Mutations in an antibody Fv designed against a molybdopterin synthase sulfur carrier subunit

The target is the sulfur carrier subunit of molybdopterin synthase from Verrucomicrobiota, or possibly one domain of it.

Target sequence: MRIKVQFFSYFRDLAGCDGGVEEVPEGASVSVLLARLMARHPRLAAADRCALVAVGVDYAARDRVLADGDEVSLFPPVQGG

The binder is an antibody Fv of 228 residues, with each chain numbered sequentially.

Starting design: VH: EVQLVQSGGDLVQPGGSLRLSCAVSGFTVSSRISTWVRQAPGRGLEWVSLIIPSGLKIYADSVKGRFTISRDNSKNTLYLQMNSLRVEDTAVYYCARPPEDNPSTDALDYWGQGTLVTVSS VL: DIQMTQSPSALSASVGDRVTITCQASQDVHKYVNWYQQKPGKAPKLLIYDASNLQTGVPSRFSGGGSGTDFTFTISSLQPEDIATYYCHQDYTPEYTFGQGTKVELK

Predicted complex (target, then binder):
Amino acid sequence: MRIKVQFFSYFRDLAGCDGGVEEVPEGASVSVLLARLMARHPRLAAADRCALVAVGVDYAARDRVLADGDEVSLFPPVQGG
Amino acid sequence: EVQLVQSGGDLVQPGGSLRLSCAVSGFTVSSRISTWVRQAPGRGLEWVSLIIPSGLKIYADSVKGRFTISRDNSKNTLYLQMNSLRVEDTAVYYCARPPEDNPSTDALDYWGQGTLVTVSS
Amino acid sequence: DIQMTQSPSALSASVGDRVTITCQASQDVHKYVNWYQQKPGKAPKLLIYDASNLQTGVPSRFSGGGSGTDFTFTISSLQPEDIATYYCHQDYTPEYTFGQGTKVELK
């Protein structure tokens, strides 16, 4: 299935682009998508554990199951406080 | 040519409601972040809300629960629904967005002309 | 929220003077600071994005610098049309924050 990905802020610099389409297995979770993105964009790996993730109109946990055509937005982690 | 044309400003009583509109031309309203920024008389700029291309909505703490940002892609228009208005919401409200031709920045390149909202008894 | 502390709050300078405004973020925002000019009764105008990039059509006497927490905005030679209020803005997080503004006046 195909997932639309958009990078924001410092994630654009780490990825070298503003987004793209990612192919993931049917029934894949956000965590599976993040692993594929880190493989495609290795510099993202340094920031992935604290990244904020939205699926469509909602913030989403890493165990959220994705559907074909979902739009996933990634924001860099924010330091405490 | 990119333009953001605002409307819907008025004088309202405390507790009232108002909807601001920002009609966008020259680009698609959903292609980039859309933003509301306000400026109380004699004061600085204060961010109010934004909506990202996927539709995620984010609000300043001062307006959360009272204001709703939305867009209508068929009319290419951004909205701000303001409920439970207070005197301290009195401000000029601007819509703003980043450049279409530079996807590496979200800096607010295009601004509407501003619309005054006055909340007074 | 990330606080943006801008200084000075106001300054007076003569035509031809170098003007420097600073902005300090309460945490690391990398390069994600923008600078705007606002004249009375008008919408803000973007001058500098991502700390140091000059927006198209902006005169070269305007410049910006810094990264992390400390940022500067400079007018190399003040012109009469530069009399305005200047704001810094962070967009590192989706909860945007503006500095308090700096009013620049002629001496």

The site on the target includes strand residues Gln6, Phe8, Ala54, Glu71 and Phe75, and helical residues Tyr10, Arg12 and Asp13. Loops contribute Ser9, Gly16 to Asp18, Gly56 to Tyr59, and Pro76 to Val78. All structures and binding outcomes described here are computed predictions, not measurements. Each step makes one mutation in the template, meaning the best design so far, and is judged against it.

The first step is heavy G55F: a far worse binder, by prediction. Heavy Gly55, in CDR-H2, only grazes target Gly56 and Val57, and with phenylalanine in its place no reliable complex is obtained. There may be no room for a ring, or the loop may need a backbone shape that glycine adopts most easily. The template is unchanged.

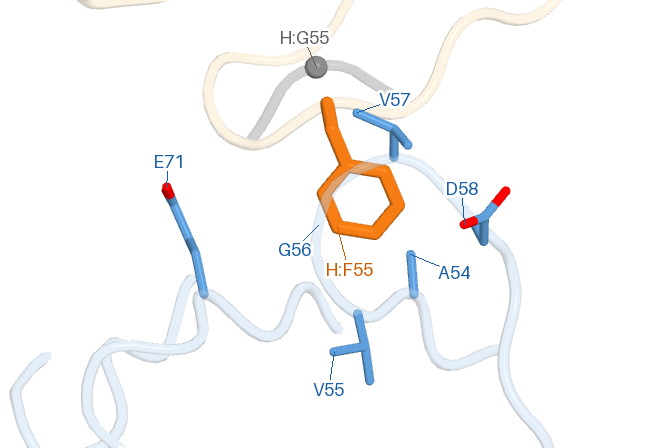
Heavy G55F overlaid on the template's pose near target Gly56, Val57 and Asp58, with the old side chain gray, the new one orange and target residues blue. These views use one predicted model apiece and draw its polar contacts as dashes; the text follows the consensus of the predictions, so the two can differ.

The next step assesses light P94I, and the variant is predicted to bind more strongly than the template. In CDR-L3, proline lies against target Phe75, whereas isoleucine reaches both Phe75 and Tyr59. Heavy Ile58 also comes into contact with target Tyr59. A branched hydrocarbon plausibly covers this aromatic surface better than the compact proline ring does. The mutation is carried forward.

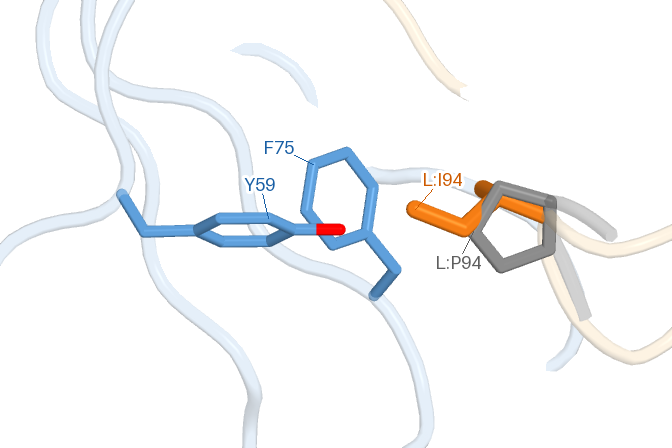
Light P94I with target Tyr59 and Phe75.

Carrying light T93N, the binder is expected to be much like the template. Threonine and asparagine at this CDR-L3 position both rest against target Val78. The contact apparently does not depend on the branched shape of threonine, and the amide finds no hydrogen bond to the target. Light Thr93 stays.

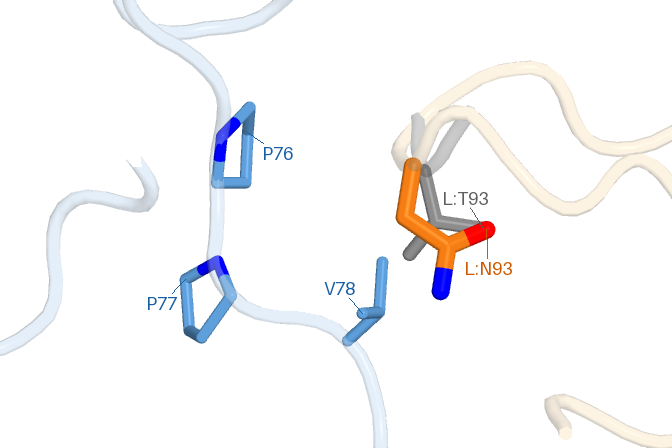
Light T93N with target Pro76, Pro77 and Val78.

Heavy G55Y gives a far worse binder in the prediction. The slight contact of glycine with target Gly56 and Val57 again gives way to a complex that cannot be placed with confidence. Tyrosine's hydroxyl makes the ring no more acceptable, which fits either crowding or a need for glycine's backbone freedom. Smaller replacements are untested, and glycine is retained.

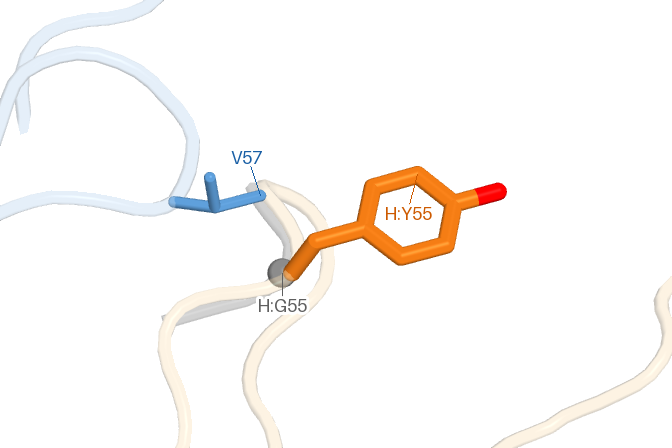
Heavy G55Y overlaid on the template's pose near target Val57.

When heavy D106F is assessed, computed binding is far weaker than the template's. Heavy Asp106, in CDR-H3, forms a salt bridge with target Arg12, and the phenylalanine variant has no dependable binding mode. Losing the negative partner for that arginine is a likely cause, although this mutation cannot separate lost charge from added bulk. The aspartate is kept.

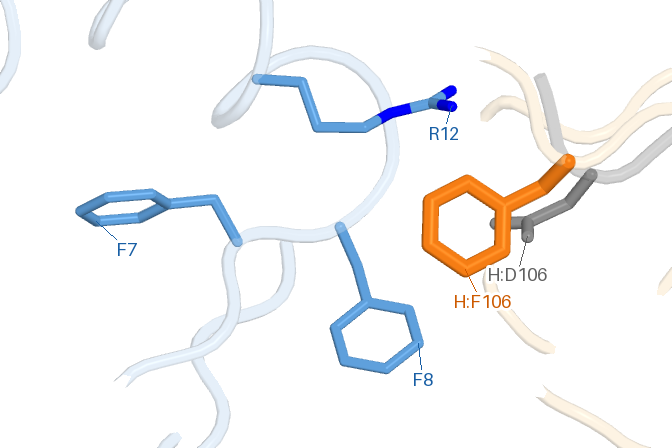
Heavy D106F with target Phe7, Phe8 and Arg12.

With light Y32F, the Fv is predicted to be a weaker binder than the template. Light Tyr32, in CDR-L1, packs against target Ser9 and Tyr10 and makes hydrogen bonds to the Ser9 backbone and to Asp13. Phenylalanine preserves the packing but makes neither bond. Since the two side chains differ only by a hydroxyl, the position seems to need a polar group as well as a ring. The mutation is dropped.

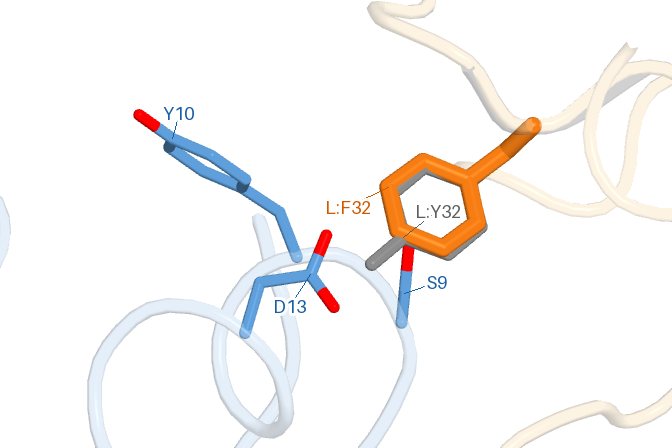
Light Y32F with target Ser9, Tyr10 and Asp13.

The next step is heavy T105Y: essentially no change in predicted binding. Threonine at this CDR-H3 position only brushes target Arg12, and tyrosine does the same. An aromatic ring can stack against arginine, but here the larger side chain gains no real contact, suggesting that it lies mostly outside the interface. The template keeps threonine.

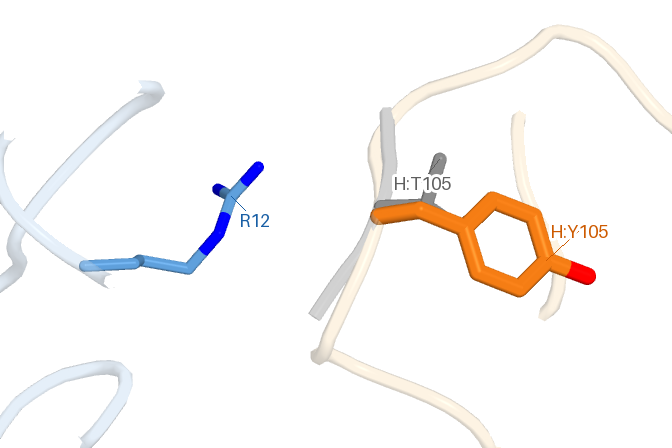
Heavy T105Y with target Arg12.

Assessed against the target, the heavy I58V variant is modelled as binding more strongly than the template. Heavy Ile58, in CDR-H2, packs against target Tyr59, while valine, one carbon shorter, hardly reaches it. The contacts do not explain the gain, though they suggest that close packing from this position is dispensable. Heavy Val58 joins light Ile94 in the template.

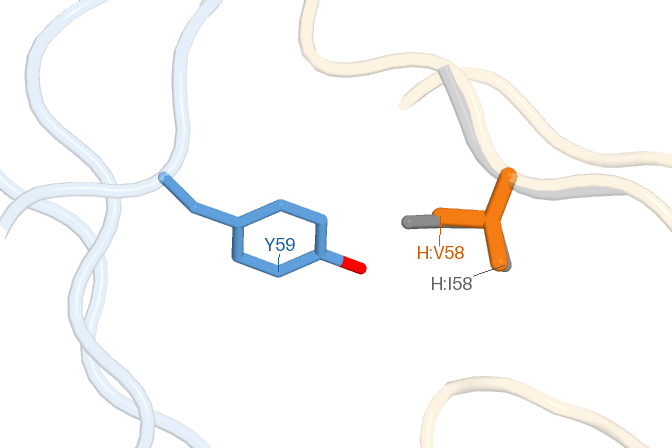
Heavy I58V with target Tyr59.

Carrying heavy I33K, the design is expected to bind more weakly than the template. Both isoleucine and lysine at this CDR-H1 position lie against target Phe8. Two other contacts disappear, however: heavy Pro53 with target Phe8, and light Ile94 with target Tyr59. A flexible, charged side chain may suit this nonpolar patch poorly and unsettle the packing around it. Isoleucine remains.

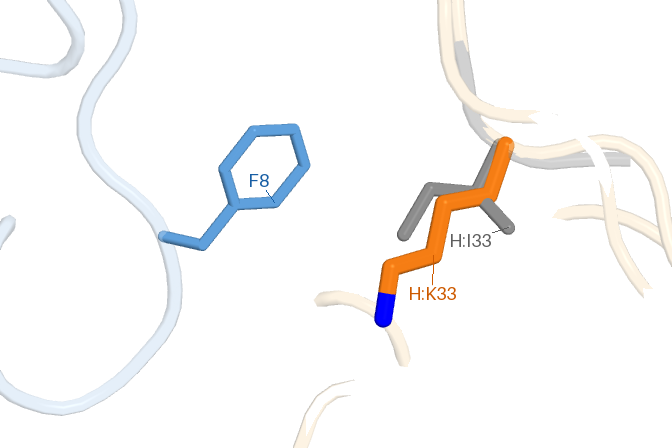
Heavy I33K with target Phe8.

Light Y92F brings no appreciable change in computed binding. Tyrosine and phenylalanine at this CDR-L3 position both pack against target Tyr10 and Pro76, and both keep a backbone hydrogen bond to target Ser9. Unlike the hydroxyl of light Tyr32, this one appears to contribute little. The template retains tyrosine.

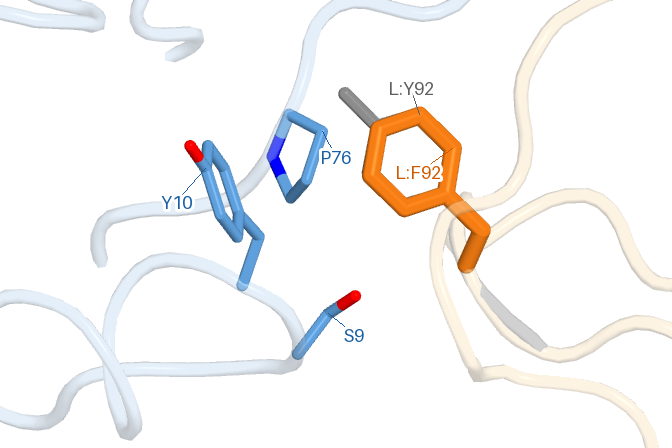
Light Y92F with target Ser9, Tyr10 and Pro76.

The following step tests heavy P53F, which is predicted to bind far less strongly than the template. In CDR-H2, proline sits against target Gln6 and Phe8. Phenylalanine still touches Gln6 but trades Phe8 for Glu71, and in CDR-H3 heavy Pro103 loses its backbone hydrogen bond to target Arg12. A loss in another loop suggests that the large ring shifts the Fv on the target, and proline's restraint on the backbone may also matter. The mutation is discarded.

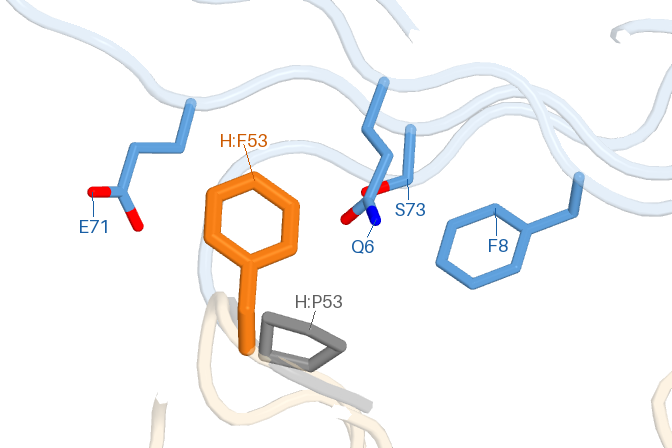
Heavy P53F with target Gln6, Phe8, Glu71 and Ser73.

With light Y92S, the prediction is for a weaker binder than the template. Serine keeps the backbone hydrogen bond to target Ser9 but no longer packs against Tyr10 or Pro76. The heavy chain also adjusts: the backbone hydrogen bond to target Arg12 passes from Pro103 to Ser104, Pro53 leaves target Phe8, and Arg32 moves away from the like charge of target Arg12. Since phenylalanine is tolerated here and serine costs predicted binding, the ring is probably what counts. Light Tyr92 stays.

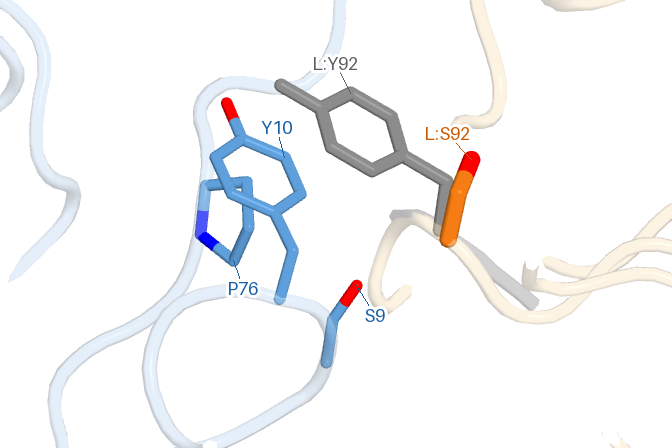
Light Y92S with target Ser9, Tyr10 and Pro76.

Next is heavy L56N: a far worse binder, as modelled. Heavy Leu56, in CDR-H2, nestles among target Ala54, Val57, Asp58, Tyr59 and Phe75. With asparagine, no trustworthy pose emerges. The two side chains are broadly similar in shape, so the likely problem is a polar amide in a largely hydrophobic setting, where giving up its water is costly. Leucine is retained.

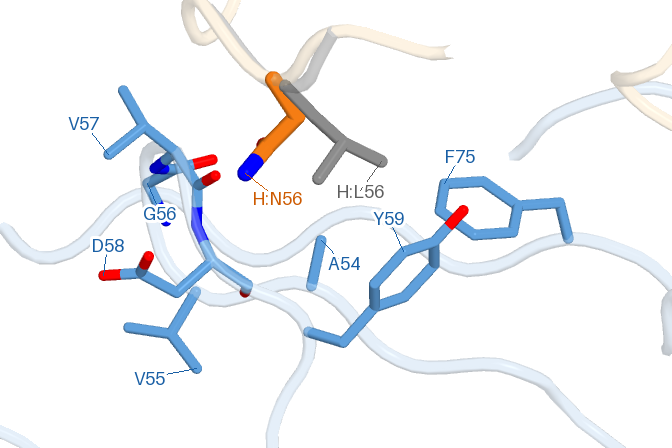
Heavy L56N overlaid on the template's pose near target Ala54, Val57, Asp58, Tyr59 and Phe75.

On assessment, the light V33L variant is predicted to bind about as strongly as the template. Neither valine nor leucine at this CDR-L1 position makes a lasting contact with the target. The conservative exchange is presumably absorbed within the light chain, despite lying next to light Tyr32. It is not carried forward.

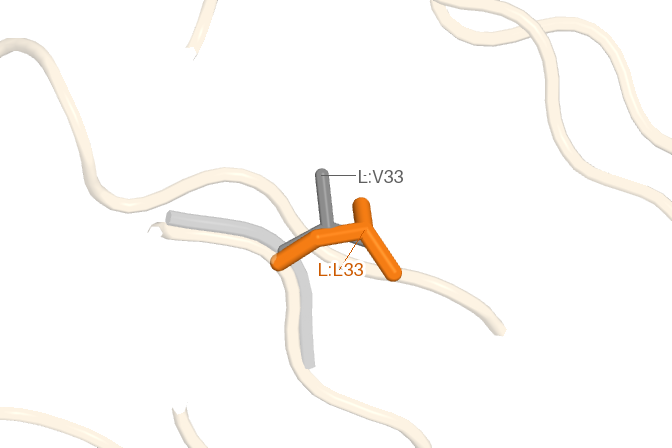
Light V33L, with no target residue close enough to be drawn.

Carrying light E95I, the binder is expected to differ little from the template. Glutamate in CDR-L3 packs against target Val78, and so does isoleucine. A hydrocarbon might seem the better match for valine, but as at light position 93, this contact appears fairly indifferent to the chemistry offered. Glutamate remains.

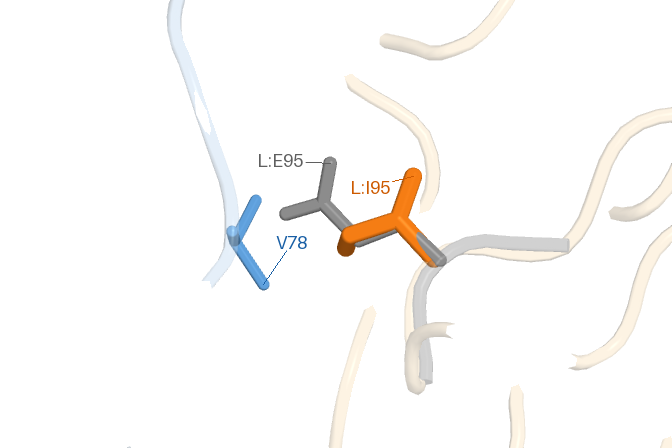
Light E95I with target Val78.

Heavy S104M yields a better binder in the prediction. Serine at this CDR-H3 position makes only glancing contact with target Arg12, whereas methionine packs against Arg12, Cys17 and Asp18. Its long, flexible, uncharged side chain probably covers surface that serine cannot reach, including nonpolar parts of the two charged residues. The mutation enters the template.

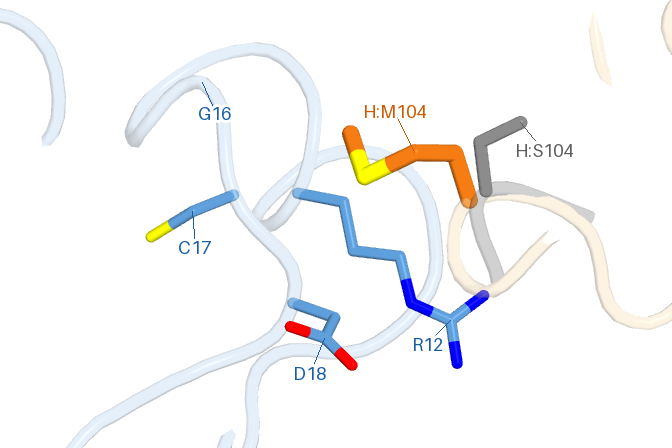
Heavy S104M with target Arg12, Gly16, Cys17 and Asp18.

When light Y32H is assessed, its computed binding roughly equals the template's. Like tyrosine, histidine packs against target Ser9 and Tyr10 and forms a hydrogen bond with Asp13, but it lacks the bond to the Ser9 backbone. Heavy Met104 meanwhile gains a backbone hydrogen bond to target Arg12. Taken with light Y32F, this suggests that Asp13 is the more important polar partner, although the new heavy-chain bond may compensate in part. Tyrosine is kept.

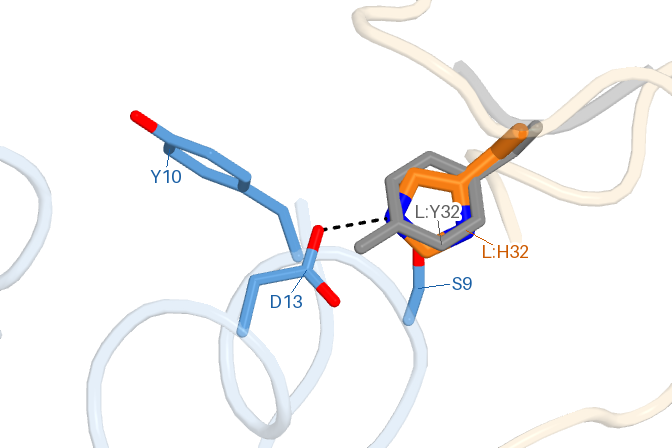
Light Y32H with target Ser9, Tyr10 and Asp13.

The best design overall carries light P94I, heavy I58V and heavy S104M. It is predicted to bind far better than the starting design, and its interface is modelled with confidence. In this complex light Ile94 packs against target Phe75, but its contact with Tyr59 does not persist.

Final design: VH: EVQLVQSGGDLVQPGGSLRLSCAVSGFTVSSRISTWVRQAPGRGLEWVSLIIPSGLKVYADSVKGRFTISRDNSKNTLYLQMNSLRVEDTAVYYCARPPEDNPMTDALDYWGQGTLVTVSS VL: DIQMTQSPSALSASVGDRVTITCQASQDVHKYVNWYQQKPGKAPKLLIYDASNLQTGVPSRFSGGGSGTDFTFTISSLQPEDIATYYCHQDYTIEYTFGQGTKVELK

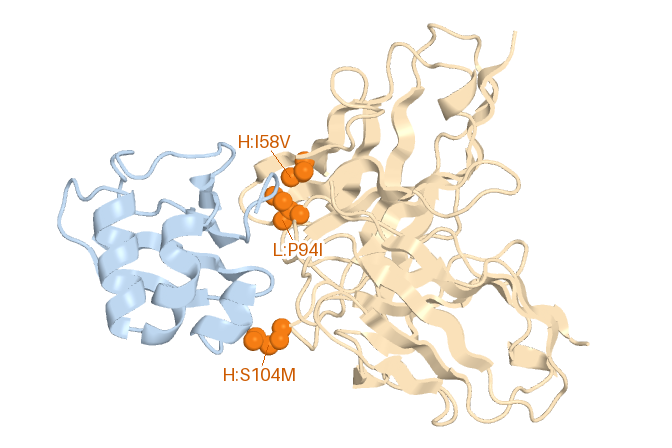
The whole final complex, with the target pale blue, the binder pale orange and the side chains that differ from the start as orange spheres.

The predictions favor nonpolar side chains of modest size over the target surface formed by Phe8, Tyr59 and Phe75. Heavy Leu56 appears central, supported by heavy Ile33 and Pro53 on target Phe8 and by light Ile94 on target Phe75. Heavy Ile52 also lies against both phenylalanines, though it is untested. At heavy position 58, valine is preferred to isoleucine.

Around the target's helical residues, the predictions favor specific partners: aspartate at heavy 106 for the charge of Arg12, and methionine at heavy 104 to extend the packing from Arg12 to Cys17 and Asp18. Light 32 is best served by a ring that can hydrogen-bond to target Asp13, either tyrosine or histidine. Light 92 calls for an aromatic ring against target Tyr10 and Pro76, with or without a hydroxyl. The mutations tried at heavy 105 and light 33, 93 and 95 make little predicted difference.

The predictions disfavor aromatic rings at heavy 53, 55 and 106 and asparagine at heavy 56 most strongly. They also argue against lysine at heavy 33, a ring with no polar group at light 32, and a side chain as small as serine at light 92.